Shaping a minibinder for proteasome assembly chaperone 1

How does a small protein hold on to a surface that is partly oily and partly polar? Covering nonpolar side chains is generally favorable, but any polar group buried along with them loses its water and needs a new partner. Our site on proteasome assembly chaperone 1, from Cicadellidae, poses this problem, with leucines and alanines lying among asparagines, a glutamine and accessible backbone. Every structure and outcome here comes from computation, and none is measured.

The target sequence: MATYFGEIIEPNSRCFVTDGEECSIENRYSLESEISTTDEVVPTHEYILIACGKIMHDFVMTFLISNHTKVVEKYSIVLKPTDSEKFTKKKMTYTLYNLTANTVLFVCEQLPHLYFANSLLVKLKPWIEKAKHTIVLTTDHMSNFKPRGGLQPFLRSLRTNCCTMKVEAANLELPNTISGLSAAVMSWCQGHKKSAVVYTVYVEAPHLDSIIAEPLLHLMKTPHFCHLPISANTNKLQVIIHNAQLQNSNLYL

The starting binder, 67 residues long: MEKNFMLEVGNKYVFVATDSWDELIEIAREVLKEYKEEYGIDEPITITIYDEDGNIVRVISSDDDDD

In the starting model, the binder's second strand runs along the target, flanked by contacts from its first strand, first helix and loops. Every swap is in the binder, and each variant is built from, and compared with, the best design so far.

Is the interaction with the target likely to be reinforced by Glu2Lys? No, it is predicted to be badly undermined. Binder Glu2 sits in a loop and only grazes target Leu174, yet with its charge reversed the binder cannot be placed reliably. So faint a contact does not explain so large a loss.

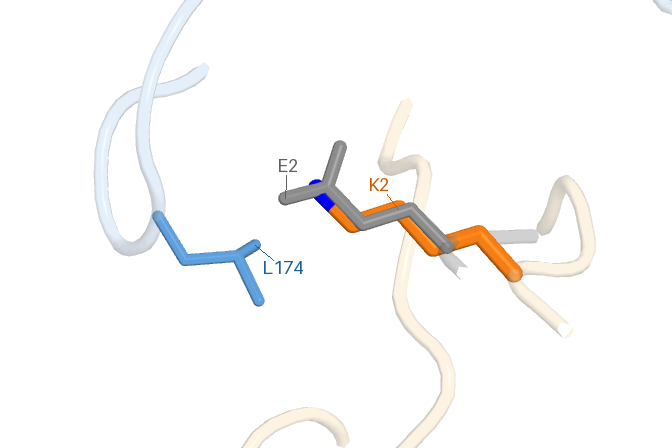
Glu2Lys beside target Leu174, with the old side chain in gray, the new one in orange and the target in blue. Throughout, dashed lines are the polar contacts of just the one model drawn; the text counts only contacts that most of the models share.

Before we order Asn4Tyr + Asn11Phe + Phe15Trp, does it hurt binding? Yes, predicted binding suffers greatly, and no dependable complex emerges. On the first strand, binder Asn4 hydrogen bonds to target Asn161, Gln190 and the backbone of Arg159. The binder's loop residue Asn11 rests on target Pro11 and Tyr115, and its second-strand Phe15 on target Leu158, Ala183, Met186 and Gln190. Lost hydrogen bonds or crowding could be responsible, but we cannot separate the swaps.

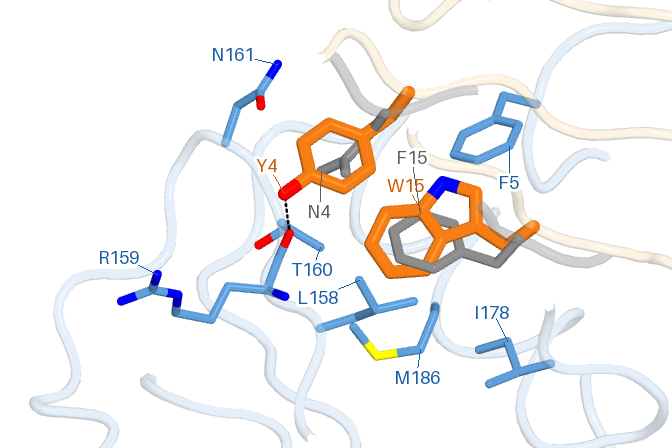
Phe15Trp and Asn4Tyr, with target residues including Leu158, Arg159, Asn161 and Met186.

Can Asn4Ser + Ile56Leu be regarded as beneficial for engaging the target? No, it is predicted to be highly detrimental, leaving the binding mode uncertain. Binder Ile56, in a loop, has no lasting target contact, so suspicion falls on position 4. Serine is polar but may be too short to reproduce the amide's hydrogen bonds.

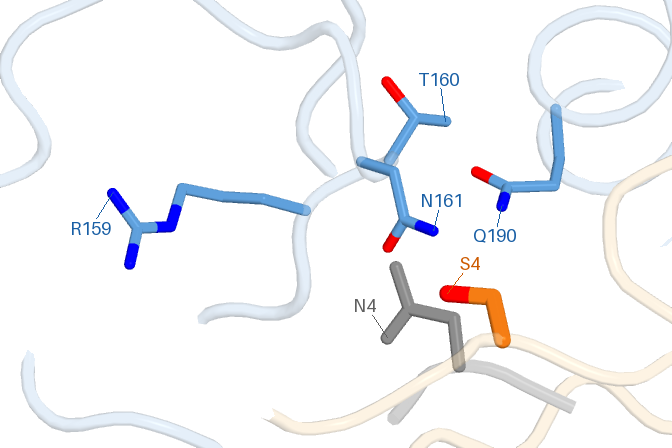
Asn4Ser near target Arg159, Thr160, Asn161 and Gln190.

Up, down or flat: binding after Tyr13Asn + Phe15Val + Glu43Leu? Far down, in the prediction, with no trustworthy arrangement. On the second strand, binder Tyr13 lies against target Phe5, Asn118, Ala183 and Ala184 and hydrogen bonds to that asparagine, while the binder's loop residue Glu43 merely brushes target Phe16. Removing the rings at 13 and 15 together plausibly hollows out the interface.

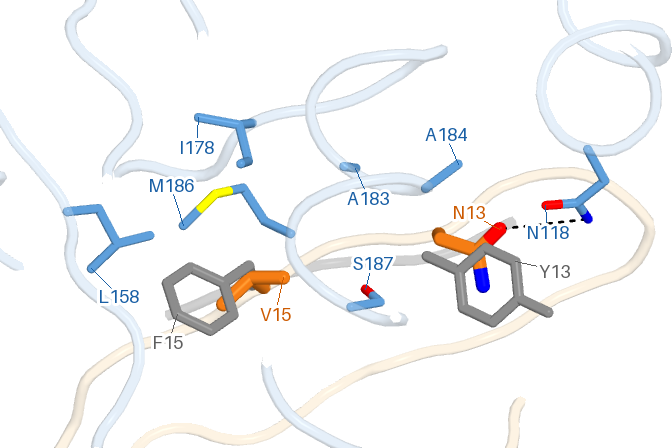
Phe15Val and Tyr13Asn, with target residues including Asn118, Leu158, Ala183 and Met186.

Is Asn4Ser + Glu23Lys worth making? Probably not; binding is predicted to fall steeply, and the binder finds no convincing position. Its Glu23, on the first helix, hardly reaches target Leu174 and Pro175. A second loss involving serine strengthens the case for binder Asn4, although neither variant tests that swap alone.

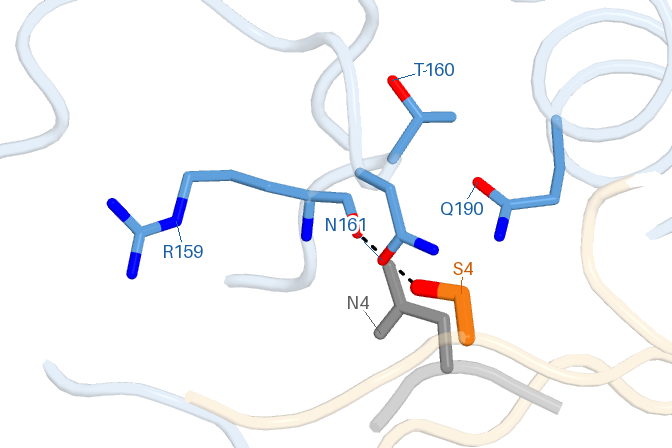
Asn4Ser with target Arg159, Thr160, Asn161 and Gln190 around it.

Is Glu8Gly + Asn11Ser likely to reinforce the interaction? No, the modelled interaction is severely undermined and its geometry becomes unclear. Binder Glu8 only skims target Phe5, but glycine could loosen the first strand, and serine at 11 offers less surface to target Pro11 and Tyr115. Either might matter.

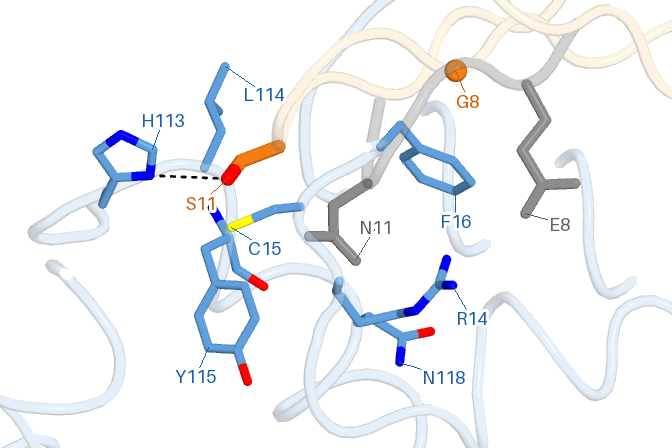
Asn11Ser and Glu8Gly, with target residues including His113, Leu114 and Tyr115.

Before Lys12Leu goes on the order sheet, does it hurt binding? No, it is actually predicted to help. Both side chains, on the binder's second strand, lean against target Leu114. Leucine probably makes the better neighbor because it supplies a nonpolar surface without bringing a charge along. Leu12 is carried forward.

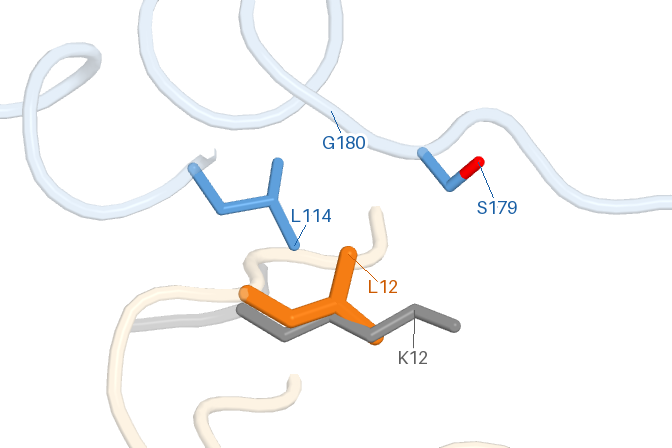
Lys12Leu beside target Leu114, Ser179 and Gly180.

Can we regard Val16Ala as beneficial? No, it is computed to be strongly detrimental. Alanine at this second-strand position still meets target Thr177, as valine does. Elsewhere, binder Asn11 loses target Leu114 while binder Tyr39 gains target His113. Valine covers more surface and favors strands more than alanine, which may account for the drop.

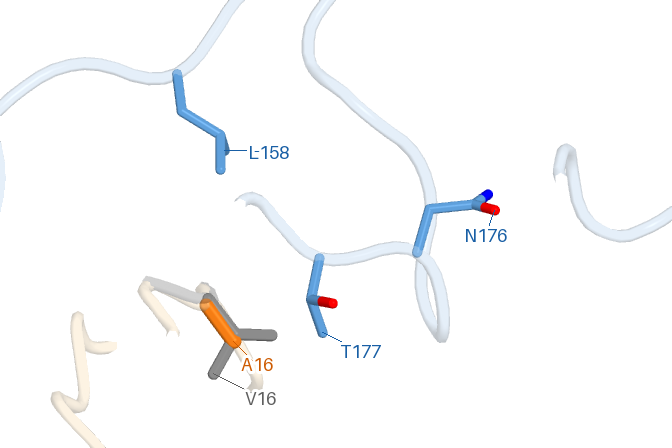
Val16Ala near target Leu158, Asn176 and Thr177.

Does binding go up, go down or stay flat after Asn11Tyr + Tyr50Lys? Up, by prediction. Binder Asn11 now touches target Leu114 and Tyr115; tyrosine keeps both and adds target Ile25 and His113, and the binder shifts on the site. On its third strand, position 50 gives up a glancing contact with target Tyr4. The broader reach of Tyr11 is an appealing explanation, but the swaps arrive together, and both are carried forward.

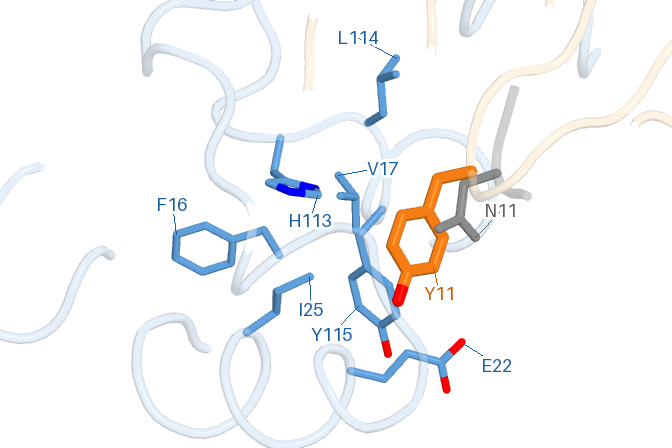
Asn11Tyr, with target residues including Ile25, His113, Leu114 and Tyr115.

What about Leu12Ile: is it worth it? Probably not; binding is predicted to fall. Isoleucine keeps target Leu114 and even adds target Phe5, but the backbone hydrogen bond between binder Tyr13 and target Gly180 disappears. Branching close to the backbone may nudge the strand out of alignment, at a cost the extra contact does not repay.

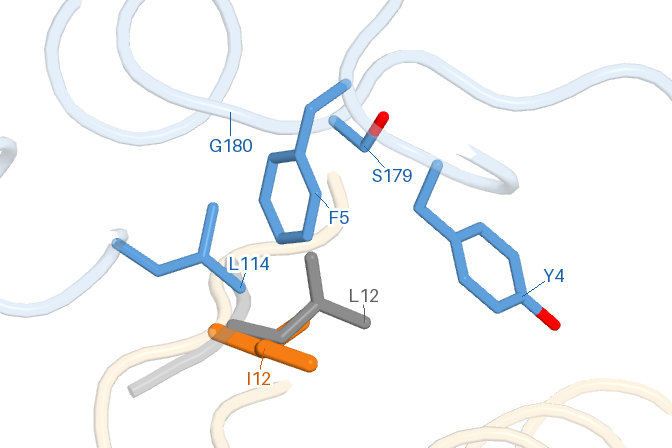
Leu12Ile, with target residues including Phe5, Leu114 and Gly180.

Is Phe15Ile + Glu43Tyr likely to reinforce the interaction? No, it is predicted to be sharply undermined, and the binder has no settled placement. Binder Glu43 makes no persistent target contact, whereas Phe15 covers target Leu158, Ala183, Met186 and Gln190 and pairs its backbone with target Ile178. Isoleucine is nonpolar too, but probably cannot fill the space of a flat ring. Together with the tryptophan and valine variants, this suggests a need for a particular size and shape, although position 15 never changes alone.

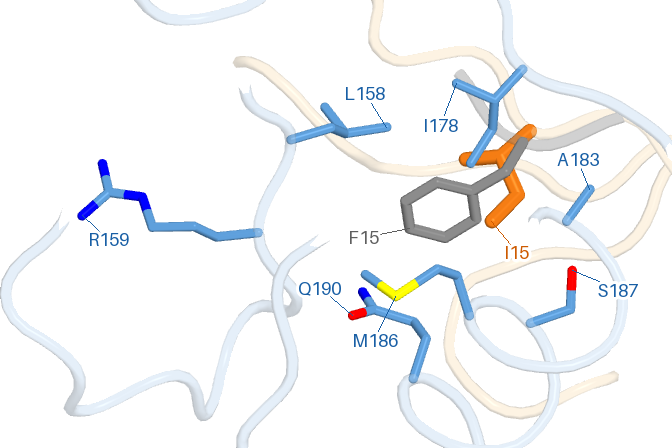
Phe15Ile, with target residues including Leu158, Ile178, Ala183 and Met186.

Suppose we are ordering Glu2Lys in the best design so far: does it hurt? No, it is predicted to be essentially neutral. Neither side chain holds a target contact here. The same swap is very costly in the starting design, so an outcome can depend on its background, though these contacts do not tell us why.

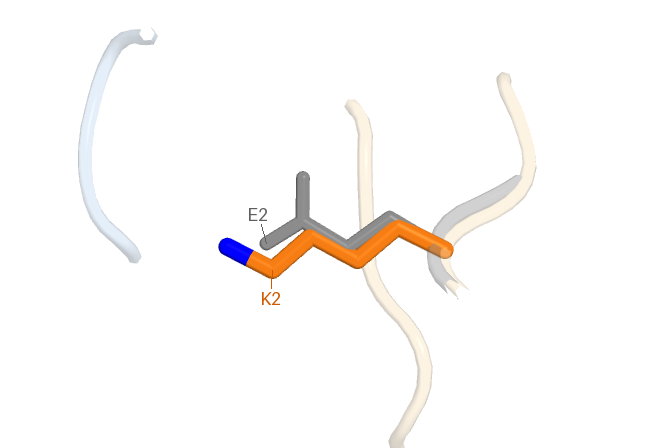
Glu2Lys, with no target residue close enough to draw.

Can Met6Leu + Ala17Val + Gly40Leu be counted as beneficial? No, it is expected to be very detrimental, and the complex cannot be modelled with confidence. Binder Met6 extends from the first strand over target Ser187 and Gln190. The binder's second-strand Ala17 just reaches target Leu158 and Leu174, and its loop residue Gly40 grazes target Arg14. Lost reach at 6, added bulk at 17 or a stiffer loop could each contribute.

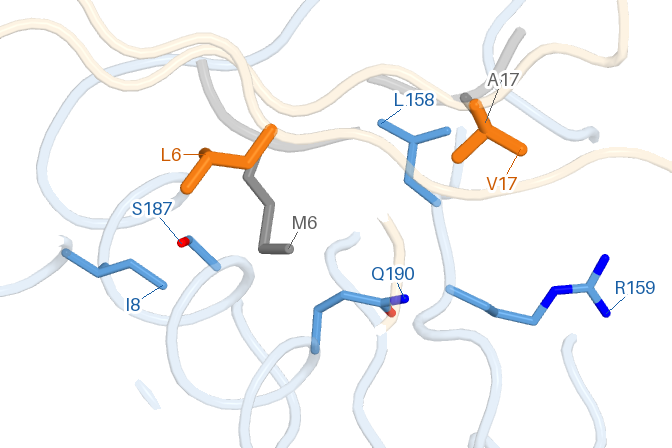
Met6Leu and Ala17Val, with target residues including Leu158, Ser187 and Gln190.

Up, down or flat: where does binding go after Leu7Phe? It is predicted to stay flat. Position 7 lies on the binder's first strand, and neither leucine nor phenylalanine keeps hold of the target from there. A larger nonpolar side chain presumably gains little when it has no target surface to cover, and Leu7 stays.

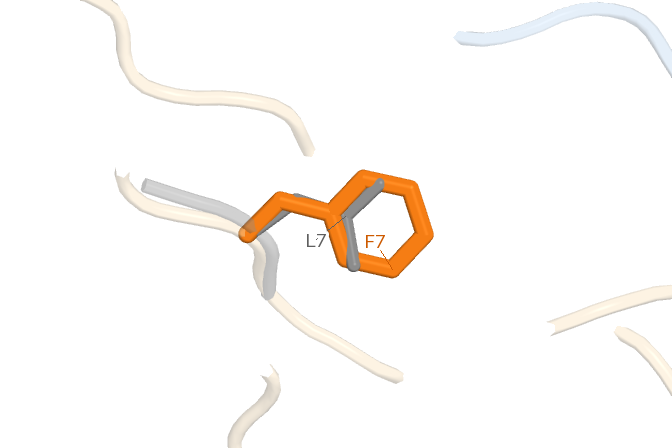
Leu7Phe, with no target residue near enough to be shown.

Is Glu34Val worth a place in the binder? Not for binding; little change is expected. On the first helix, binder Glu34 only brushes target Met1, while valine settles against target Tyr4 and Phe5. The new contacts look attractive but bring no clear predicted gain, so contacts alone do not explain this result. Glu34 is kept.

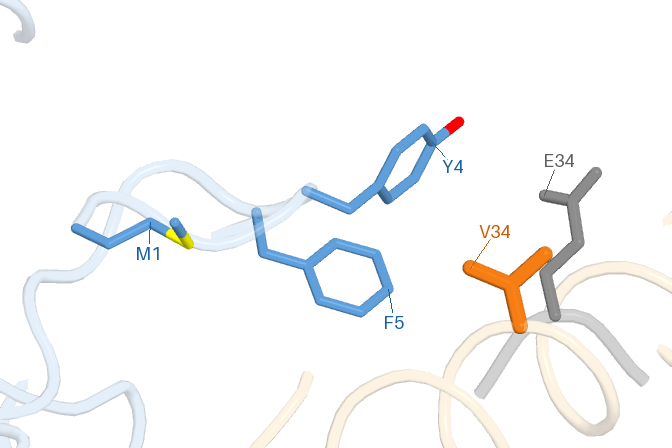
Glu34Val beside target Met1, Tyr4 and Phe5.

Is the interaction likely to be reinforced by Tyr13Ile + Glu34Val? No, it is predicted to be greatly undermined. Isoleucine keeps the backbone hydrogen bond to target Gly180 and the contacts with target Ala183 and Ala184, but loses both the packing and the hydrogen bond with target Asn118. Binder Glu52 also loses its backbone hydrogen bond to target Gln190. Val34 again meets target Tyr4 and Phe5, and since that swap is about neutral alone, Tyr13Ile is the likely cause. Tyrosine seems to answer both halves of our problem, covering the alanines while giving the asparagine a partner.

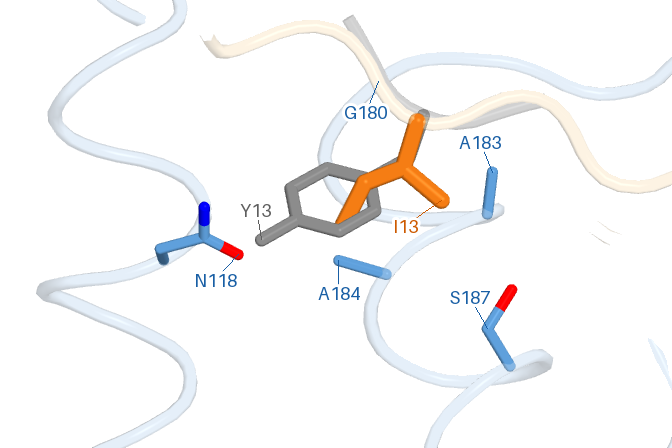
Tyr13Ile, with target residues including Asn118, Gly180, Ala183 and Ala184.

Before we put Asp53Glu on the order sheet, does it hurt binding? No, the computed effect is essentially neutral. From this binder loop, either acid forms a salt bridge with target Lys193. The flexible lysine can probably accommodate the extra length, and Asp53 remains.

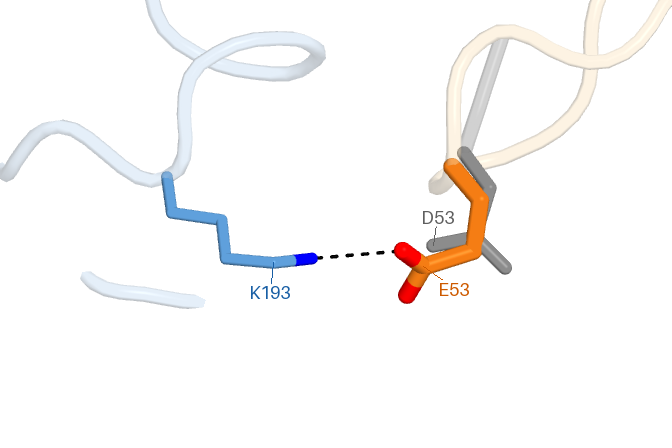
Asp53Glu beside target Lys193.

Can Ile27Val + Gly54Met + Asp64Glu be regarded as beneficial for engaging the target? Yes, it is predicted to be beneficial. On the first helix, binder Ile27 rests on target Pro175, and valine touches target Leu174 as well. Methionine at loop position 54 reaches target Gly191, where glycine has no lasting contact, while loop position 64 holds no target contact with either acid. Elsewhere, binder Val16 gains target Leu174, and binder Asn4 and Phe15 stop packing against target Gln190. A closer fit around Leu174 and the added reach of methionine may both help, but no single swap can take the credit. All three are carried forward.

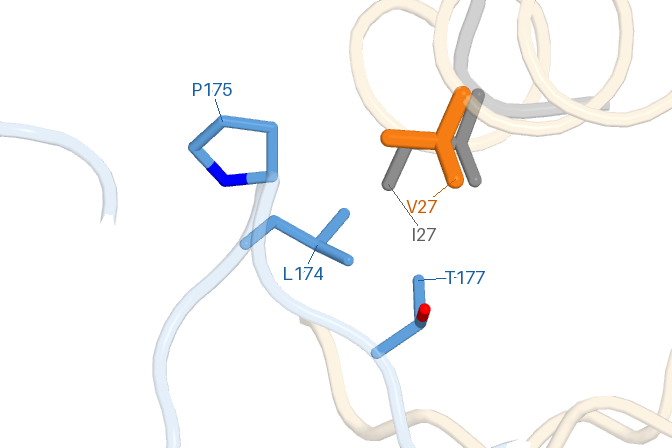
Ile27Val near target Leu174, Pro175 and Thr177.

The best design overall therefore carries Asn11Tyr + Lys12Leu + Ile27Val + Tyr50Lys + Gly54Met + Asp64Glu. It is predicted to bind far better than the starting binder, and its interface is modelled with confidence.

The final sequence: MEKNFMLEVGYLYVFVATDSWDELIEVAREVLKEYKEEYGIDEPITITIKDEDMNIVRVISSDEDDD

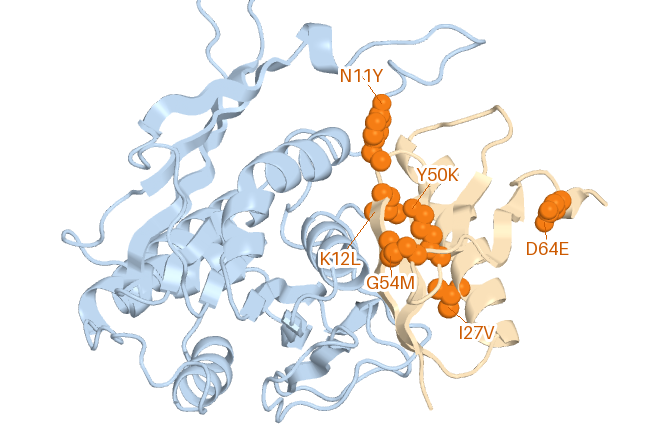
The whole final complex, with the target in pale blue, the binder in pale orange and the side chains that differ from the start as orange spheres.

So what does this target want from a binder? The predictions favor a second strand that pairs its backbone with target Ile178 and Gly180 and presents two rings: Tyr13 against target Asn118, Ala183 and Ala184, and Phe15 against target Leu158, Ala183, Met186 and Ser187. On the same strand they favor leucine at 12 against target Leu114, and valine at 16 against target Leu174 and Thr177.

With less certainty, because the evidence comes from combined swaps, they favor binder Asn4 for its hydrogen bonds to target Arg159, Asn161 and Gln190, and binder Met6 over target Ser187 and Gln190. The same caution applies to binder Tyr11 across target Ile25, His113, Leu114 and Tyr115, binder Val27 beside target Leu174 and Pro175, and binder Met54 on target Gly191.

The predictions argue against shrinking binder position 16, branching close to the backbone at 12, and replacing the amide at 4 or either ring at 13 and 15. They give little reason to add nonpolar surface at 7 or 34, or to lengthen the acid at 53. Above all, they favor nonpolar side chains whose shape fits the site while leaving its hydrogen bonds intact.